Researcher: The target is the PhiH1 repressor-like protein, with this sequence: MRKPGDWMQNPTDERILEVLNTGLELGPSTIARNIDRHRTGVSRRLSVLTDYGLAKQVDDGYYAITDLGEQYLEGELDASELDESANGH

The starting minibinder is: MKVVDVERETYELDLGDMSVTIEKIREKLESGEYRQKVIFILRFKPKGSDEEYTFQARGPDDPDWKEKIERFAELSARRVREEVERRQ

Folding the sequences together gives this model.
């Protein structure tokens, strides 16, 4: 059972993570098309997901899921316990 | 550092209602090393449509890259199907 935090905006955030969980590095435009959302909104959510450590920016314009992001999708992480400095751990 | 050569590998998936061409691109740098990340270009062509839908991704050139890209292709095909339906 997934345990979202109040800072999350679901289902959008979870759908972003699910696309990234394919194991590839993806840009906001590709993700947005996949989940039928506007690119600008997806970019904002990617930034937030990165700040909380569920995603990471691996290059200019590319994102990947982190181990924490995988744990969240598996129900092994309580995202309410994270804060926006978790990326720096 | 400049890219001085590219290696391409192309294959196709038949999903029944559409075909997907997957191109894997490795970039060779002027140092003689390959860039660690490869580029994937996926082109979806639905049967009965003149339109082609293109997606781009990156990832490591690891042994399970086909599994990863095929999982992504299945996910993206769902979106392509929805778009084709809206246009009809």
């Amino acid at each position: 059972m997934r345990k979202p935090g109040d800072w999350m905006q679901n289902p959008t955030d979870e759908r972003i993570l699910e696309v990234l969980n394919t194991g590839l590095e993806l840009g906001p435009s590709t993700i947005a098309r996949n989940i039928d959302r506007h690119r600008t909104g997806v970019s904002r959510r990617l930034s937030v997901l990165t700040d909380y450590g569920l995603a990471k920016q691996v290059d200019d314009g590319y994102y990947a899921i982190t181990d924490l992001g995988e744990q969240y999708l598996e129900g092994e992480l309580d995202a309410s316990e994270l804060d926006e400095s978790a990326n720096g751990h | 550092m400049k890219v001085v050569d590219v290696e391409r590998e192309t294959y196709e998936l038949d999903l029944g209602d559409m075909s997907v061409t997957i191109e894997k691109i490795r970039e060779k740098l002027e140092s003689g090393e390959y860039r660690q990340k490869v580029i994937f270009i996926l082109r979806f062509k639905p049967k009965g449509s003149d339109e082609e839908y293109t997606f781009q991704a990156r990832g490591p050139d690891d042994p399970d890259w086909k599994e990863k890209i095929e999982r992504f292709a299945e996910l993206s095909a769902r979106r392509v199907r929805e778009e084709v339906e809206r246009r009809q």

Modeller: Every structure and every effect on binding described here is computed, not measured.

Researcher: What does I69M do in the binder's helix?

Modeller: The mutant ranks worse. Ile69 rests against the target's Leu24, and methionine keeps that contact, so the contacts alone don't explain the drop. A stiff, branched side chain may fit there better than a flexible one. Ile69 stays.

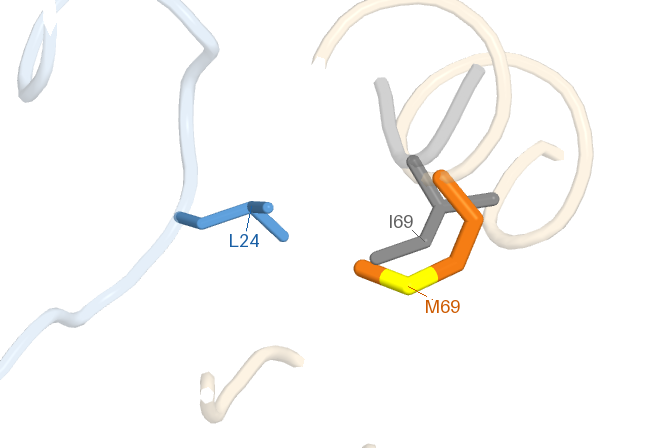
Binder mutation I69M beside the target's Leu24, with the old side chain in gray, the new one in orange and target residues in blue. Only one of the repeated predictions is pictured each time, with dashes for its possible hydrogen bonds; the description keeps to bonds found in a majority of the models.

Researcher: And R79Q, farther along that helix?

Modeller: It ranks about the same. Arg79 forms a salt bridge with the target's Asp36, hydrogen bonds to the backbone of Arg33 and lies against Asn34. Neutral glutamine only grazes those residues, which suggests that these contacts are dispensable here. The working design keeps arginine.

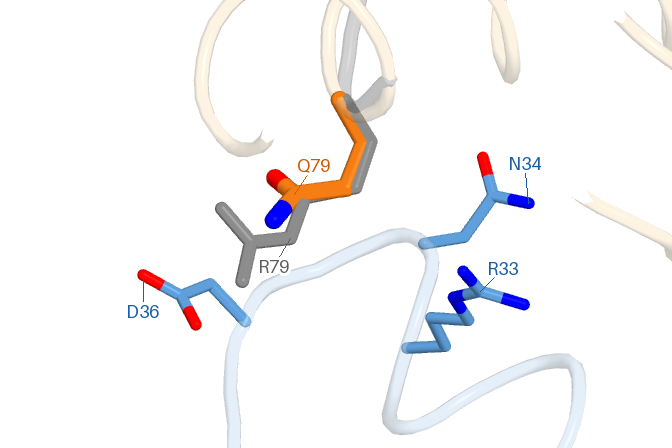
R79Q with the target's Arg33, Asn34 and Asp36.

Researcher: How does S76T fare?

Modeller: This mutation is expected to help, and it enters the working design. Serine and threonine at this helix position both hydrogen bond to the target's Asn34. Threonine's extra methyl group might steady the hydroxyl or fill a little space, though no new contact shows that.

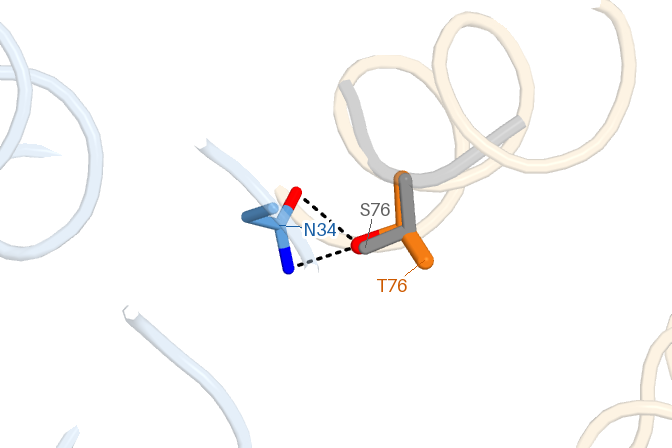
S76T next to the target's Asn34.

Researcher: What happens with F72L?

Modeller: The mutant ranks lower, so Phe72 stays. Its ring projects from the binder's helix onto the target's Thr22, Leu24, Leu26 and Thr30. Leucine still meets the first three but loses Thr30, and the salt bridge from binder Arg79 to target Asp36 also goes. The smaller side chain probably covers this largely nonpolar patch less fully.

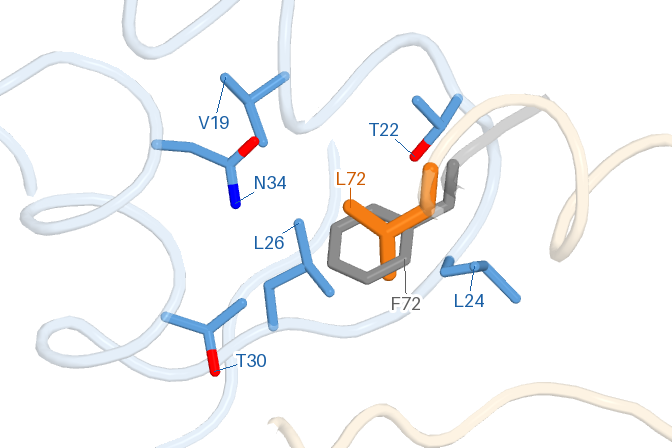
F72L among the target's Val19, Thr22, Leu24, Leu26, Thr30 and Asn34.

Researcher: What about L75I, a helical turn away?

Modeller: The ranking is essentially unchanged. Leu75 sits against the target's Val19, whereas isoleucine only brushes Glu18, Thr22 and Asn34. The position seems to tolerate a differently shaped side chain of the same size. Leucine is retained.

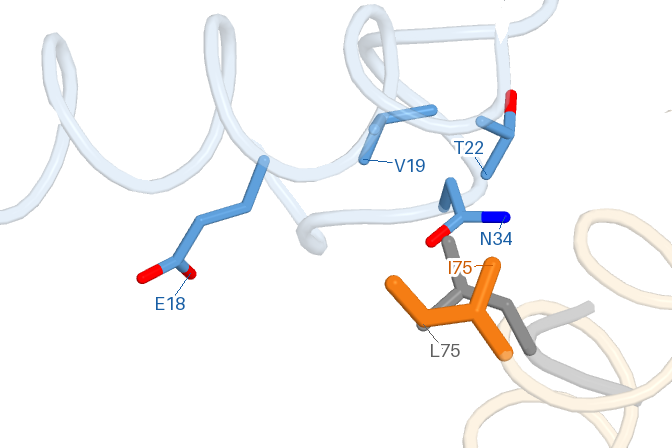
L75I with the target's Glu18, Val19, Thr22 and Asn34.

Researcher: Does T54V, in the binder's fourth strand, change anything?

Modeller: It ranks level with the working design and isn't adopted. Thr54 hydrogen bonds to the target's Arg33 through its own backbone, and valine does the same. That bond needs no side-chain hydroxyl, which probably explains the tolerance.

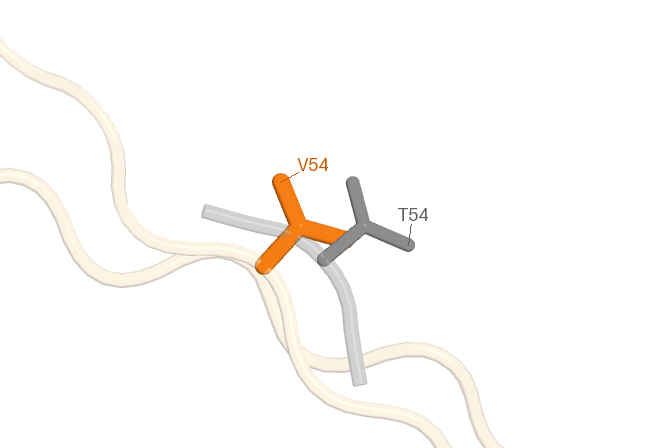
T54V, with no target residue near enough to be drawn.

Researcher: Suppose F55I and F72L go in together?

Modeller: The double mutant ranks about the same, and neither mutation is kept. In the fourth strand, Phe55 lies against the target's Arg33, while isoleucine contacts Thr30 instead. Leu72 now reaches just Leu24 and Leu26. Elsewhere, binder Thr76 gains a backbone hydrogen bond with Asn34, Thr54 loses its bond to Arg33, and Leu75 leaves Val19.

Since F72L alone ranks worse, F55I appears to compensate, perhaps by covering Thr30, which the ring of Phe72 used to touch.

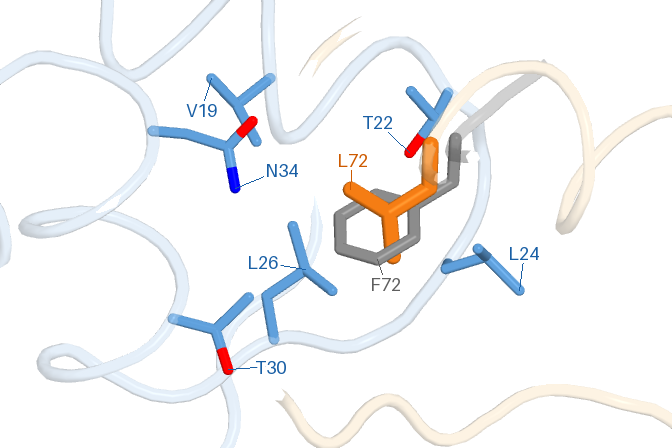
F72L in the double mutant, with the target's Val19, Thr22, Leu24, Leu26, Thr30 and Asn34.

Researcher: How about K68L with L75F, both in the helix?

Modeller: That pair ranks far worse and is dropped. In the working design, Lys68 lies along the target's Gly23 and Leu24, and Leu75 meets Val19. The mutant has no reliably predicted binding arrangement, so its contacts can't be read. A bulky ring might crowd the target, or leucine might replace lysine poorly, but the two effects can't be separated.

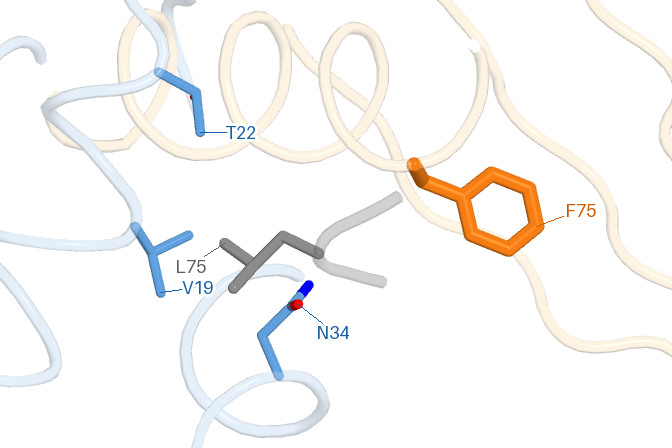
L75F, laid onto the working design's pose, with the target's Val19, Thr22 and Asn34.

Researcher: What is the prediction for R71P?

Modeller: It ranks neither higher nor lower to any real degree. Arg71 leans on the target's Thr22, which proline scarcely reaches, and binder Lys68 loses contact with Gly23 and Leu24. Those contacts seem to contribute little. Proline within a helix usually strains it, so this tolerance deserves caution. Arg71 remains.

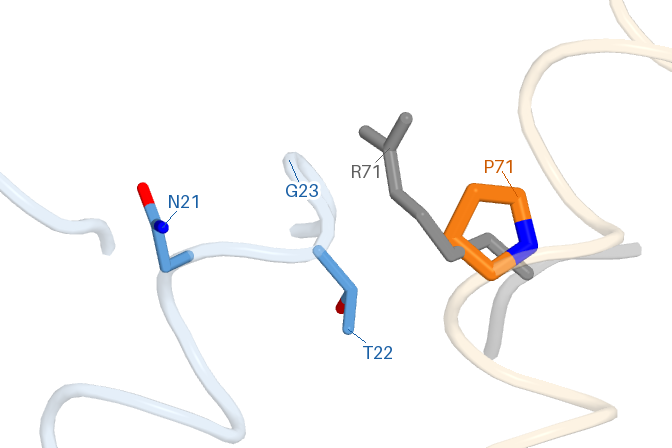
R71P near the target's Asn21, Thr22 and Gly23.

Researcher: And A57T combined with R79W?

Modeller: Together they are expected to hurt, so both are left out. Ala57, in the fourth strand, trades its nonpolar contact with the target's Leu24 for a threonine hydrogen bond to the backbone of Glu25. Trp79 lies against Arg33 and Asn34 and bonds to the Arg33 backbone, but cannot form the salt bridge with Asp36. R79Q loses that bridge without penalty, so threonine beside Leu24 or tryptophan's bulk is a likelier cause. Neither is isolated.

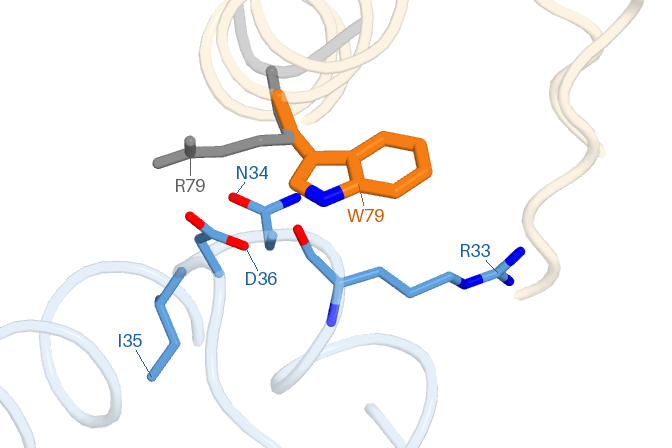
R79W with the target's Arg33, Asn34, Ile35 and Asp36.

Researcher: Where does F72V land?

Modeller: It ranks far lower, and Phe72 is kept. No dependable pose emerges to compare with the ring's contacts at the target's Thr22, Leu24, Leu26 and Thr30. Valine is shorter than leucine and less suited to a helix. Among the single mutants, the penalty grows as this side chain shrinks, suggesting that the ring anchors the interface.

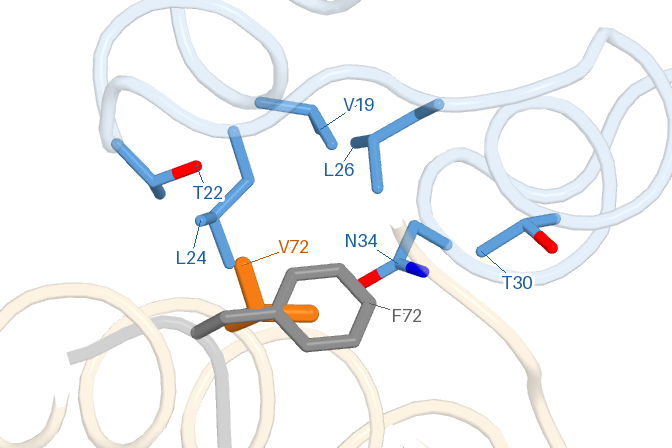
F72V facing the target's Val19, Thr22, Leu24, Leu26, Thr30 and Asn34.

Researcher: What does Y53W do in the fourth strand?

Modeller: The ranking holds steady. Tyrosine and tryptophan both merely skim the target's Arg33, so the larger ring finds no extra surface. Binder Glu83 comes near the like-charged Asp36 of the target, with no evident net cost. The working design keeps Tyr53.

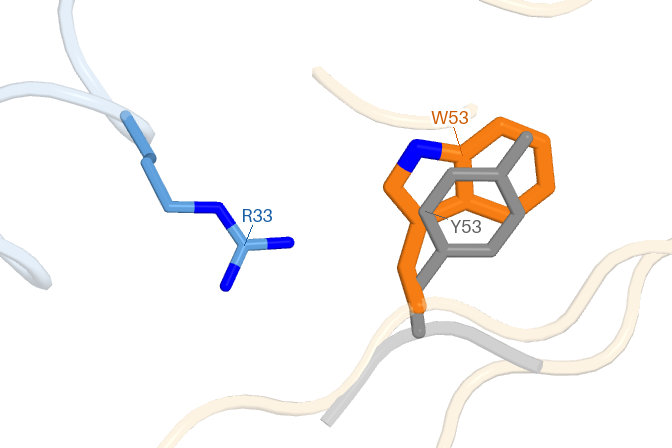
Y53W beside the target's Arg33.

Researcher: How does T76D compare?

Modeller: It ranks far worse, leaving Thr76 in place. Aspartate still hydrogen bonds to the target's Asn34, as serine and threonine do, so that bond can't account for the difference. The negative charge is a plausible cause: it is costly to shield from water, and the target's acidic Asp36 is only two residues from Asn34.

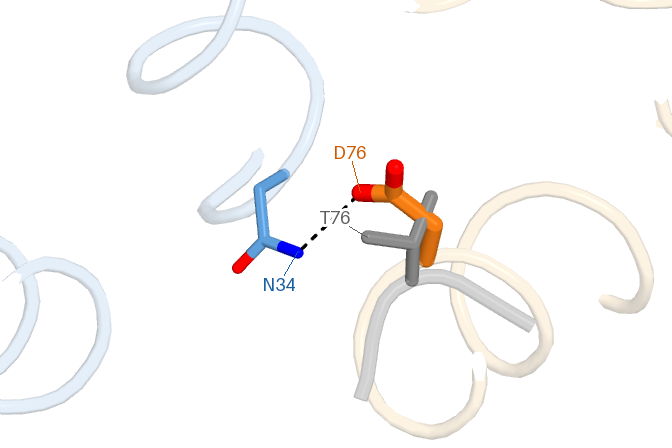
T76D next to the target's Asn34.

Researcher: What about R58G, in the fourth strand?

Modeller: The mutant ranks higher and becomes the working design. Arg58 forms salt bridges with the target's Glu25 and Asp59 and rests on Tyr62. Glycine gives all of that up, keeping only the backbone-to-backbone hydrogen bond with Glu25. The contacts offer no explanation for the gain. Perhaps glycine's flexibility lets the strand settle more comfortably against the target's loop.

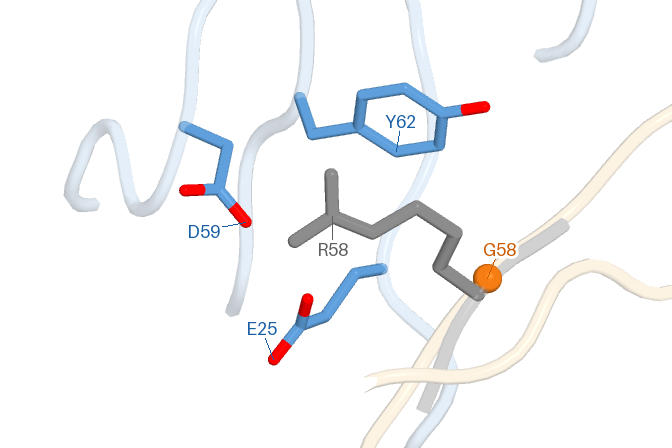
R58G with the target's Glu25, Asp59 and Tyr62.

Researcher: And K66P together with R79K?

Modeller: This pair ranks better, and both mutations are carried forward. Position 66, early in the binder's helix, makes no consistent target contact as either lysine or proline. Lys79 preserves arginine's salt bridge with the target's Asp36 and its contact with Asn34, though it no longer lies against Asp36. Binder Phe72 also loses a contact with Val19. Proline may stabilize the start of the helix, or lysine may fit better, but neither can take the credit alone.

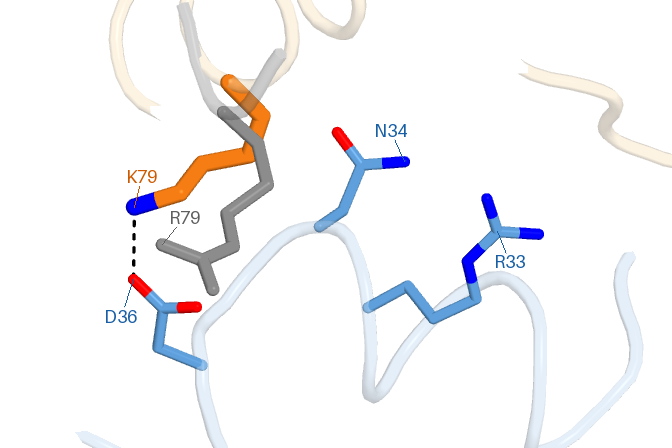
R79K with the target's Arg33, Asn34 and Asp36.

Researcher: What comes of F40L, in the binder's third strand?

Modeller: It is expected to hurt, so Phe40 stays. Both side chains touch the target's Leu24, and in the mutant binder Lys37 gains a hydrogen bond to the backbone of Val58. Those contacts don't explain the loss, but the larger ring may enclose Leu24 more snugly or support the binder's own core.

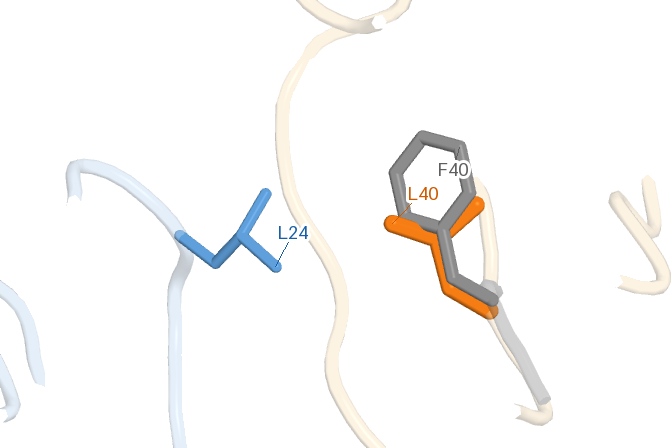
F40L against the target's Leu24.

Researcher: Which design is best overall?

Modeller: The one carrying R58G, K66P, S76T and R79K. It ranks far better than the start, and its interface is predicted with confidence. Its sequence is: MKVVDVERETYELDLGDMSVTIEKIREKLESGEYRQKVIFILRFKPKGSDEEYTFQAGGPDDPDWPEKIERFAELTARKVREEVERRQ

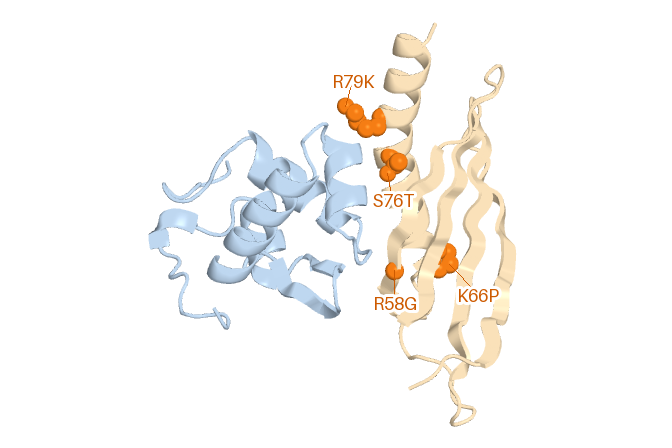
The final complex, with the target in pale blue, the binder in pale orange and the side chains that differ from the start as orange spheres.

Researcher: So what does this target want from a binder?

Modeller: The predictions favor a close nonpolar fit around the target's Leu24, supplied by binder Phe40, Ala57, Ile69 and Phe72. Phe72 also spans Thr22, Leu26 and Thr30. Aromatic rings are preferred at 40 and 72, and isoleucine over methionine at 69.

Alongside that patch, the binder's fourth strand uses its backbone to hydrogen bond, from Thr54 to Arg33, Gln56 to Thr30 and Gly58 to Glu25. Glycine is favored over arginine at 58, despite the lost salt bridges. Binder Lys37 pairs with Glu25 and Gln56 bonds to Tyr62, though neither position is varied here.

Toward the target's Asn34, the predictions favor a small, uncharged hydrogen-bonding side chain at 76, with threonine ranking best. Lys79 complements Asp36, although glutamine is tolerated in place of the original arginine. Binder positions 53, 54, 71 and 75 each accept the single substitution tried.

The changes to avoid are aspartate at 76, shrinking Phe40, shrinking Phe72 without compensation nearby, and the pairs K68L with L75F and A57T with R79W. Whether any of these designs really binds remains unknown.